# Designing a minibinder against Death on curing protein

Target, the bacterial Death on curing protein: MTPDFLSLAEVLEIHRDQIERYGGRPGIRDLGLVQSALAMPAAGFGGRYLHGDLFEMAAAYLFHIVRNHPFVDGNKRTGAVAALVFLSLNGMEIEAGEDMFEQTVRAVSEGKMDNSSIAEFFREHFAG

Starting binder, 63 residues: RKEEEREAAYEEMRRGLESGEEDLFAVLVESVKFLRRNGFSQEEIREFRREFWAERREVRRRR

Folding the sequences together gives this model.
């Protein structure tokens, strides 16, 4: 089954919603960096995905959006929501406390977690 | 039955988007889960998602 990936339009809507709800400056710093981040979850060669499962793919949304810093504000929030929405659209629910997930996202922004570590966090907190 | 389930999902989409009260990602995710449970293909669900965001943009334009 092909995963349901997020479109550019969907990620831009996530960003807009996060700014509207929680504040910050709107705007895209670099559209190319948004597009680069969004290419990573589905990346692959010869019809095979680089990321071996949905958790790795979700981790790629969080990691690359946060690390590429493509928006003026809201990069951490957008990356976090994109990853969770992706998992939910593909039938995976994550049950982690808000503080714990926030600490994870912060660690990603600080360069302390890679894609595999994020994926393991999602696997450890998968509800079903 | 499948046609009824499709119509129900689109009606809920429009109602949720028009009201502005609900978390729009919660509306989307629940609609997708509903369609999946009722045997809709991945492509049919992707079409629903495209319509969802098109409707969201239209509602925002009117505000």
């Amino acid at each position: 089954m092909t995963p349901d990936f997020l479109s550019l339009a969907e990620v831009l809507e996530i960003h807009r919603d996060q700014i509207e709800r929680y504040g910050g400056r709107p705007g895209i710093r670099d559209l190319g960096l948004v597009q680069s981040a969004l290419a990573m979850p589905a990346a692959g060669f010869g019809g095979r995905y680089l990321h071996g499962d949905l958790f790795e793919m979700a981790a790629a949304y969080l990691f690359h959006i946060v690390r590429n810093h493509p928006f003026v504000d809201g990069n951490k929030r957008t990356g976090a929501v994109a990853a969770l929405v992706f998992l939910s659209l593909n039938g995976m629910e994550i049950e982690a406390g808000e503080d714990m997930f926030e600490q994870t996202v912060r660690a990603v922004s600080e360069g302390k977690m890679d894609n595999s570590s994020i994926a393991e966090f999602f696997r450890e907190h998968f509800a079903g | 039955r499948k046609e009824e389930e499709r119509e129900a999902a689109y009606e809920e989409m429009r109602r949720g988007l028009e009201s502005g009260e609900e978390d729009l990602f919660a509306v989307l995710v629940e609609s997708v889960k509903f369609l999946r449970r009722n045997g809709f293909s991945q492509e049919e669900i992707r079409e629903f998602r495209r319509e969802f965001w098109a409707e969201r943009r239209e509602v925002r334009r009117r505000r």

The site combines a greasy patch (target Ile14, Val85 and Leu89) with an acidic border (target Asp4, Glu10, Glu13, Asp17 and Glu20). The binder's second helix lays Phe25, Leu28 and Val32 on the patch, while its third faces the acids with arginines and Trp53. Every structure and outcome here is a model's prediction, plausible but unverified by experiment.

Each round mutates the current lead, initially the starting binder, and is compared with it. Residues belong to the binder unless marked as the target's.

## Round 1: p.Leu24Glu and p.Arg57Ile

This form of the binder is predicted to grip the target less tightly. Leu24 only brushes target Asp17 and Arg21, and Arg57 grazes target Glu13. The variant has no reliable placement, so its contacts are unknown. Adding an acid and removing a base may suit this acidic surface poorly.

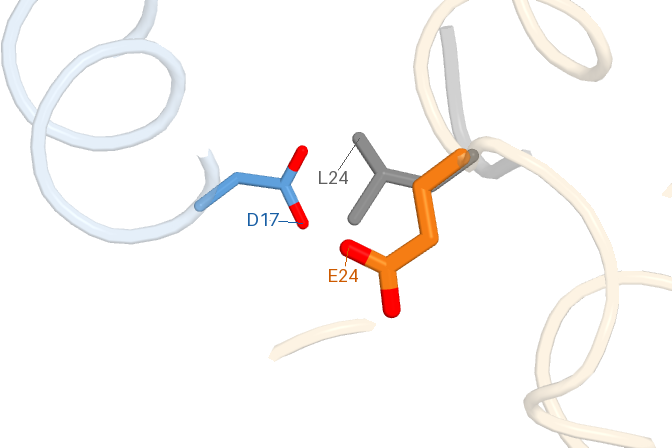
Close-up of p.Leu24Glu near target Asp17, with the old side chain gray, the new one orange and target residues blue. Dashes in these pictures mark polar contacts in a single prediction; only those that persist from model to model count as bonds in the text.

## Round 2: p.Leu24Arg and p.Leu28Tyr

Basically, these mutations push predicted binding downward, and the model cannot settle on a pose. Arginine might seem a natural neighbor for target Asp17, but Leu28 rests on target Leu89, where a bulkier tyrosine may not fit. Either change could be responsible.

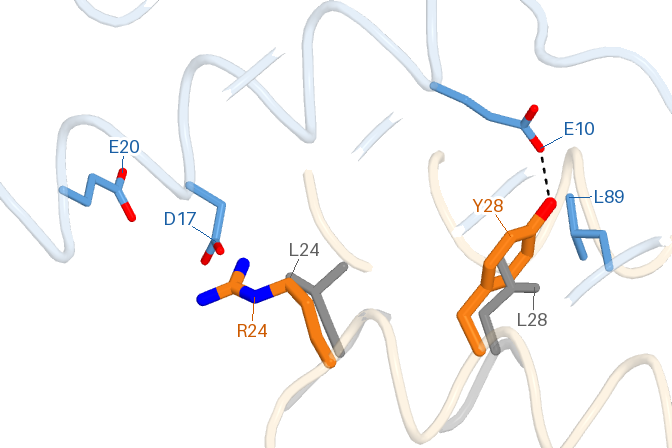
p.Leu24Arg and p.Leu28Tyr with target Glu10, Asp17, Glu20 and Leu89.

## Round 3: p.Leu28Gln, p.Arg36Ala and p.Arg49Leu

Once these mutations are made, the modelled interaction is severely undermined, with no dependable pose. In the lead, Leu28 covers target Leu89, both arginines form salt bridges with target Asp4, and Arg49 also pairs with target Glu10. Giving up greasy packing and charge pairing together probably costs too much.

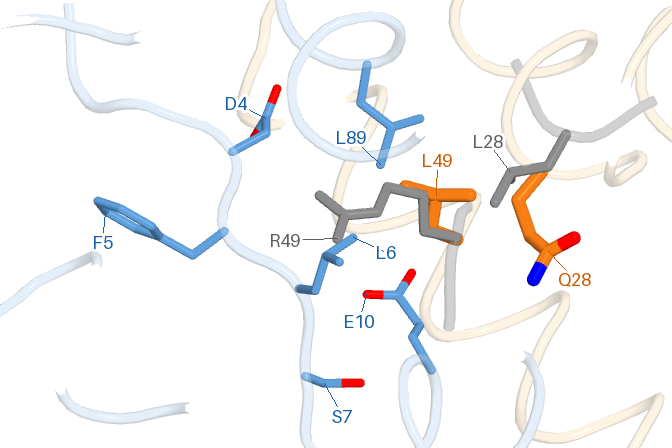
p.Arg49Leu and p.Leu28Gln, overlaid on the lead's pose, near target Asp4, Glu10 and Leu89.

## Round 4: p.Phe25Ala, p.Arg49His and p.Trp53Phe

This form is predicted to grip more tightly, and it becomes the current lead. Ala25 touches target Val81 in place of Phe25's partners, target Ile14, Asp17 and Val85. His49 trades salt bridges for packing on target Leu89. Phe53 lacks tryptophan's hydrogen bond to target Glu10 but reaches target Ile14.

Elsewhere, Arg56 loses its salt bridge to target Glu20, while Asp23 gains hydrogen bonds to target Gln18 and Tyr22. Smaller side chains may let the binder seat better, though no single mutation can claim the gain.

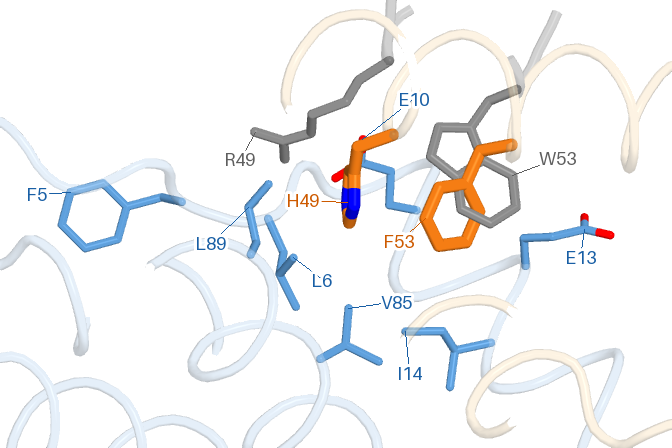
p.Arg49His and p.Trp53Phe with target Glu10, Glu13, Ile14 and Leu89.

## Round 5: p.Gly16Tyr, p.Asp23Leu and p.Leu24Tyr

Basically, this trio pushes predicted binding sharply downward and leaves the pose uncertain. Gly16 has no lasting contact, while Leu24 now lies against target Glu13 and Asp17. Leucine cannot reproduce Asp23's side-chain hydrogen bonds, which may explain part of the loss.

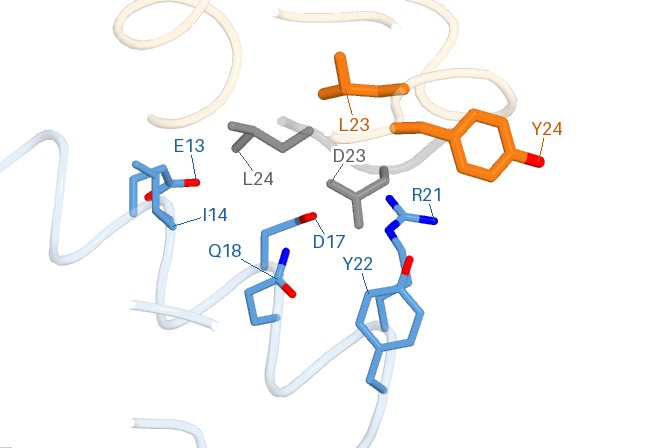
p.Leu24Tyr and p.Asp23Leu, overlaid on the lead's pose, near target Asp17, Gln18, Arg21 and Tyr22.

## Round 6: p.Lys33His, p.Gln42Tyr and p.Arg46Gln

With these changes made, the predicted interaction is greatly weakened, and no trustworthy pose emerges. Lys33 pairs with target Glu93, Arg46 pairs with target Asp4, and Gln42 links that aspartate to the backbone of target Leu89. The replacements probably dismantle this polar network.

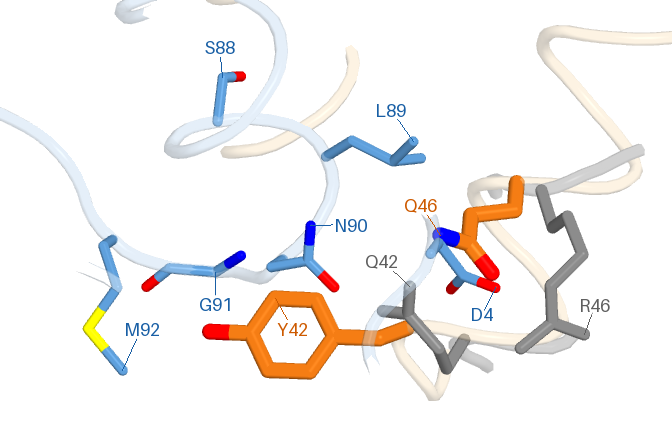
p.Gln42Tyr and p.Arg46Gln, overlaid on the lead's pose, near target Asp4 and Leu89.

## Round 7: p.Leu24Trp, p.Arg46Glu and p.Arg57Leu

This form is expected to grip far less tightly, and the model cannot place it reliably. Glutamate at 46 would repel target Asp4, arginine's salt-bridge partner, and tryptophan may crowd Leu24's place beside target Glu13 and Asp17. Arg57 has only glancing contacts to lose.

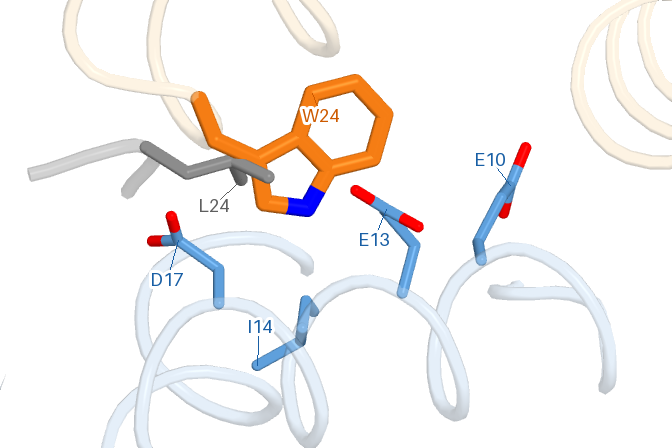
p.Leu24Trp with target Glu10, Glu13, Ile14 and Asp17.

## Round 8: p.Ala25Gln, p.Val32Glu and p.Arg60Asn

Basically, the set drives computed binding steeply downward, with no clear pose. Ala25 touches target Val81 and Val32 skims target Leu89, greasy surroundings likely to disfavor polar replacements. Asparagine also cannot supply Arg60's salt bridges to target Glu13 and Glu20.

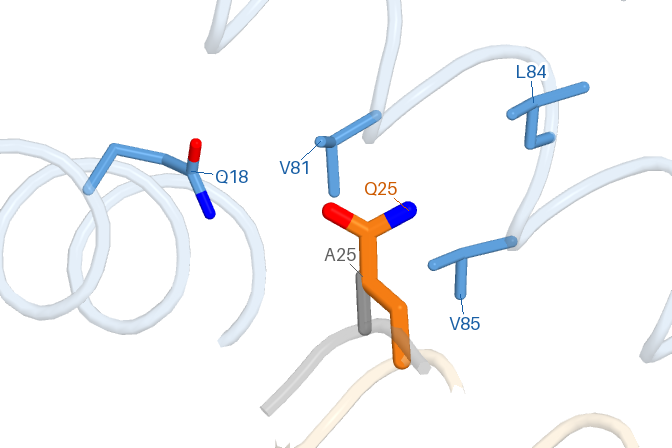
p.Ala25Gln, overlaid on the lead's pose, near target Gln18, Val81, Leu84 and Val85.

## Round 9: p.Leu24Tyr and p.Ala26Glu

Once this pair is introduced, the modelled interaction is undermined. Tyr24 keeps the backbone hydrogen bond to target Asp17 but packs on target Ile14 instead of Glu13. Glu26 merely grazes target Tyr22, and Ala25 leaves target Val81. Arg46 and Phe53 gain contacts, so the balance does not clearly explain the decline.

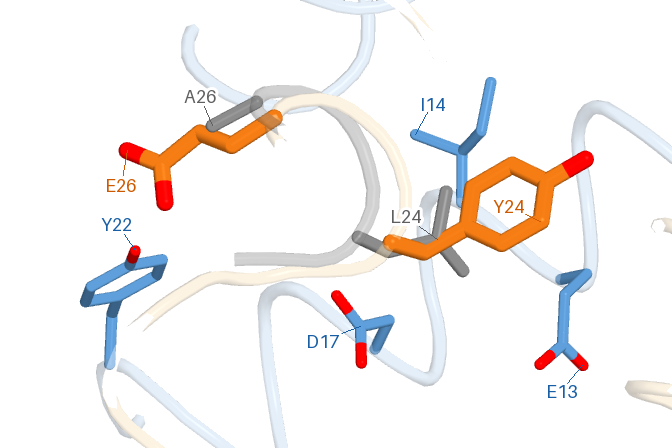
p.Leu24Tyr and p.Ala26Glu with target Glu13, Ile14, Asp17 and Tyr22.

## Round 10: p.Leu24Glu, p.Ala25Val and p.Gln42Tyr

The resulting form is predicted to hold the target much less tightly, and its placement is unresolved. Glu24 would put negative charge beside target Glu13 and Asp17, valine adds bulk near target Val81, and tyrosine may be unable to copy Gln42's hydrogen bonds.

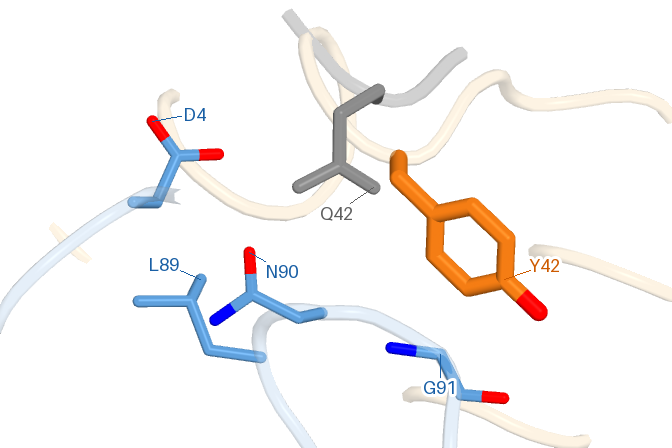
p.Gln42Tyr, overlaid on the lead's pose, near target Asp4, Leu89, Asn90 and Gly91.

## Round 11: p.Glu22Leu and p.Lys33Arg

Basically, these mutations push expected binding downward. Yet Leu22 keeps the backbone hydrogen bond to target Arg21, and Arg33 keeps the salt bridge to target Glu93. Only the distant pairing of Arg60 with target Glu20 disappears, so the contacts offer little explanation.

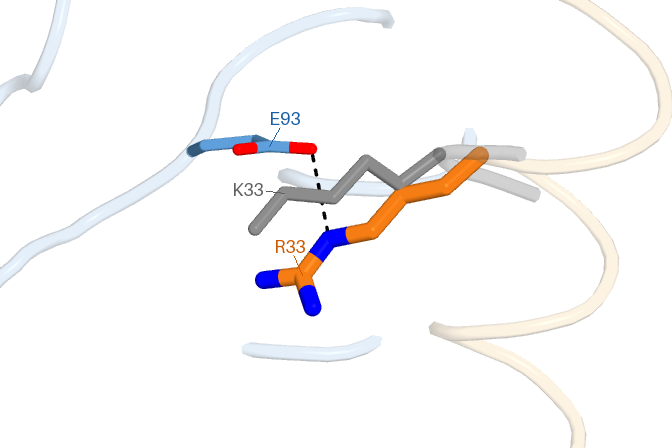
p.Lys33Arg with target Glu93.

## Round 12: p.Arg46Lys, p.His49Asn and p.Phe53His

After these substitutions, the predicted interaction is weaker. Lys46 still touches target Asp4 but loses the salt bridge. His53 retains target Glu10 while letting go of target Glu13 and Ile14. Asn49 adds a hydrogen bond to target Glu10, apparently too little to compensate.

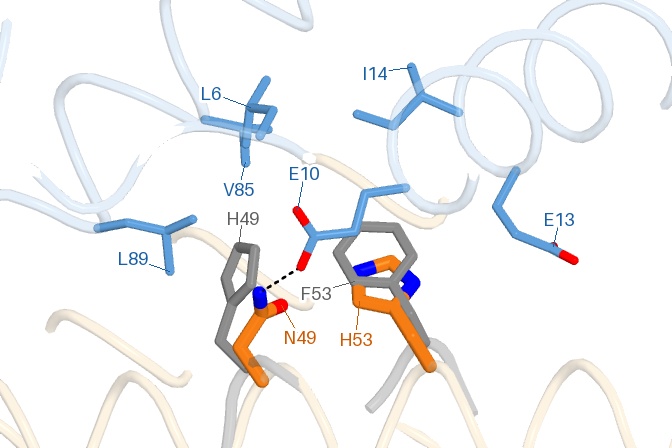
p.Phe53His and p.His49Asn with target Glu10, Glu13, Ile14 and Leu89.

## Round 13: p.Leu28Ile, p.Arg36Trp and p.His49Leu

This form is predicted to grip about as tightly, and the current lead stays. Ile28 still packs on target Val85, and Leu49 on target Leu89. Trp36 drops arginine's hydrogen bond to the backbone of target Leu89 but lies along target Leu89, Asn90 and Gly91, and Arg37 gains a salt bridge to target Glu93. The trades seem to cancel.

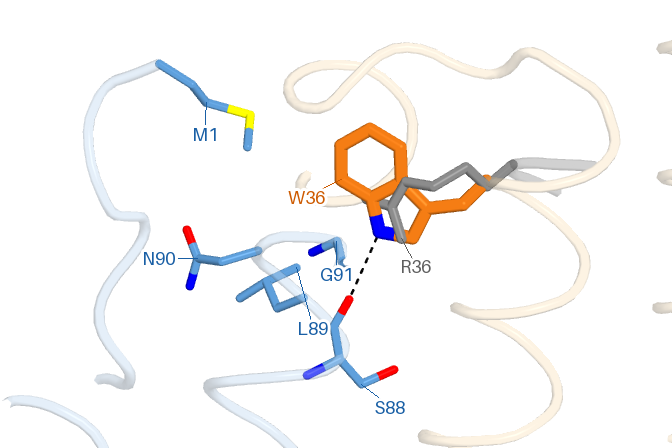
p.Arg36Trp with target Ser88, Leu89, Asn90 and Gly91.

## Round 14: p.Glu22Thr, p.Leu24Trp and p.Val32Tyr

Basically, this combination sends modelled binding far downward, without a credible pose. Glu22 bonds to target Arg21 through its backbone, which threonine could also do. The likelier trouble is bulk, with large rings replacing Leu24 beside target Asp17 and Val32 beside target Leu89.

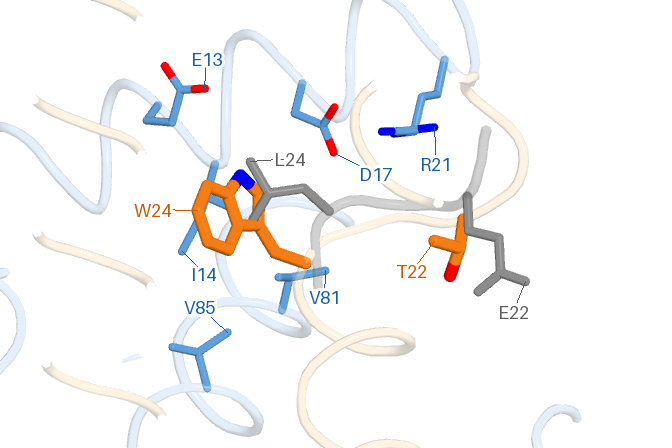
p.Leu24Trp and p.Glu22Thr with target Glu13, Ile14, Asp17 and Arg21.

## Round 15: p.Asp23Leu, p.Lys33Arg and p.Arg57Leu

Once these are in place, the computed interaction is badly undermined. Leu23 still packs on target Arg21 and Tyr22, but the hydrogen bonds to target Gln18 and Tyr22 vanish. Arg33 preserves its salt bridge and position 57 remains marginal, making Asp23's loss the main suspect, even though it removes a like charge near target Asp17.

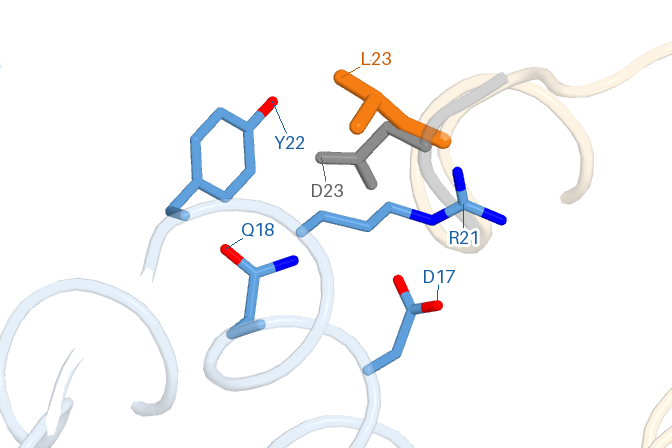
p.Asp23Leu with target Asp17, Gln18, Arg21 and Tyr22.

## Round 16: p.Glu21Ala and p.Arg60Ala

This form is expected to grip less tightly. Neither alanine keeps a lasting contact. Glu21's backbone bond to target Arg21 goes, as do Arg60's salt bridges to target Glu13 and Glu20 and its packing on target Arg16. Both losses plausibly contribute.

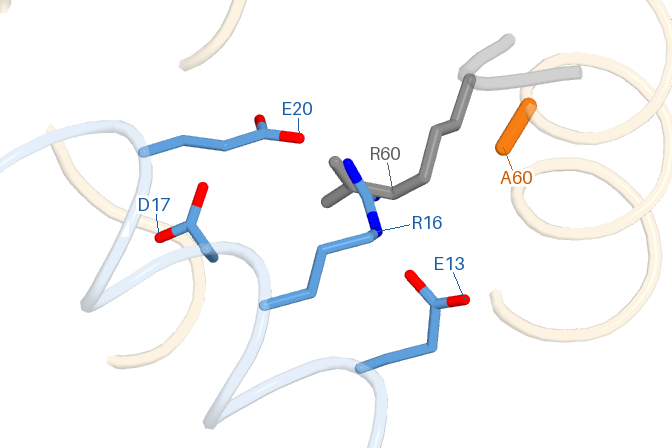
p.Arg60Ala with target Glu13, Arg16, Asp17 and Glu20.

## Round 17: p.Gly20Asn and p.Glu22Asp

Basically, the pair pushes predicted binding strongly upward, and this design becomes the current lead. Where Gly20 only brushes target Arg21, Asn20 hydrogen-bonds to it through both backbone and side chain. Asp22 retains its own backbone bond to that arginine. Arg56 takes over target Glu20 from Arg60, and Ala25 leaves target Val81. A better-anchored loop is a reasonable explanation, though neither mutation is tested alone.

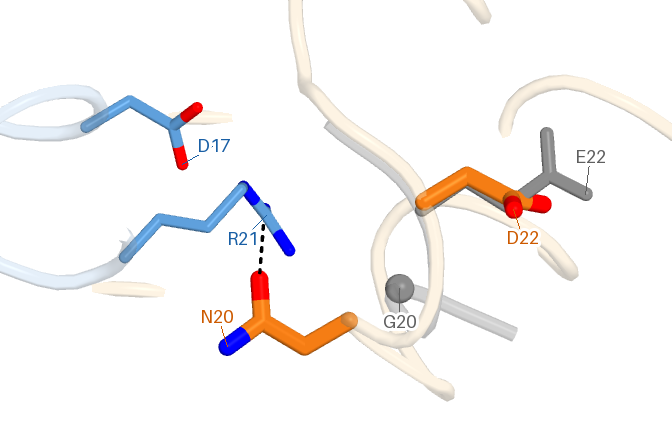
p.Gly20Asn and p.Glu22Asp with target Asp17 and Arg21.

## Round 18: p.Leu24Tyr, p.Ala26Glu and p.Lys33Arg

Once these mutations are made, the predicted interaction is greatly undermined. Tyr24 adds a hydrogen bond to target Glu13, Arg33 adds a salt bridge to target Glu93, and Glu26 finds no partner. However, Asn20 loses its bonds to target Arg21, and Arg36 leaves target Gly91. New contacts apparently cannot offset disturbing the loop.

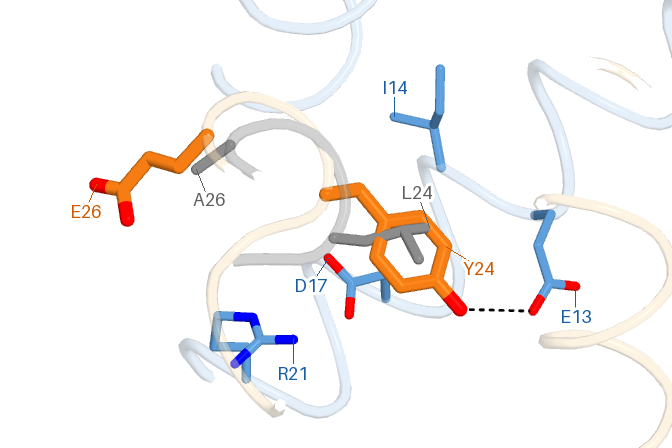
p.Leu24Tyr and p.Ala26Glu with target Glu13, Ile14, Asp17 and Arg21.

## The final design

The best design comes from round 17 and carries p.Gly20Asn, p.Glu22Asp, p.Phe25Ala, p.Arg49His and p.Trp53Phe. It is predicted to bind far better than the starting binder, with a confidently modelled interface.

Final sequence: RKEEEREAAYEEMRRGLESNEDDLAAVLVESVKFLRRNGFSQEEIREFHREFFAERREVRRRR

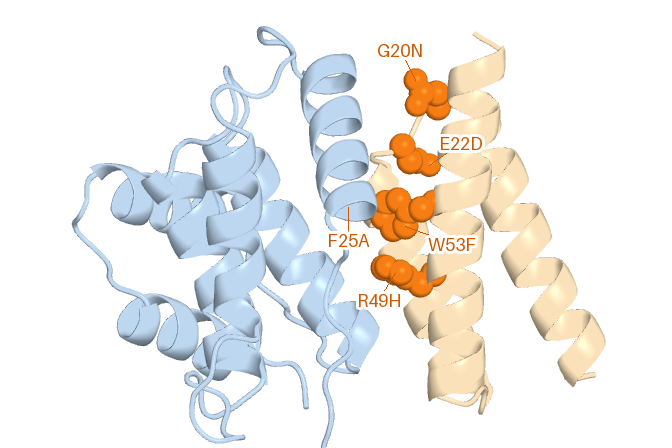
The final complex, with the target pale blue, the binder pale orange and side chains that differ from the start as orange spheres.

## What this target wants from a binder

The predictions favor a polar loop, with Asn20 and Asp22 holding target Arg21, and Asp23 bonding to target Gln18 and Tyr22. Nearby, they favor leucine at 24 and alanine at 25. The greasy patch suits an aliphatic residue at 28 against target Val85, and phenylalanine at 53 against target Ile14. Position 49 packs on target Leu89, with histidine also bonding to target Glu10 and leucine tolerated in one combination.

Around the edge, the model prefers Gln42 and Arg46 at target Asp4, Arg56 and Arg60 along the acidic helix bearing target Glu13, and Lys33 beside target Glu93. Position 36 bonds to the backbone of target Ser88, as arginine or possibly tryptophan.

The predictions discourage large rings at 24, 32 and 42, leucine at 23, polar residues on the greasy patch, and acids facing the target's acids. Because every round changes several residues, these preferences rest on combinations, and each individual assignment remains an inference.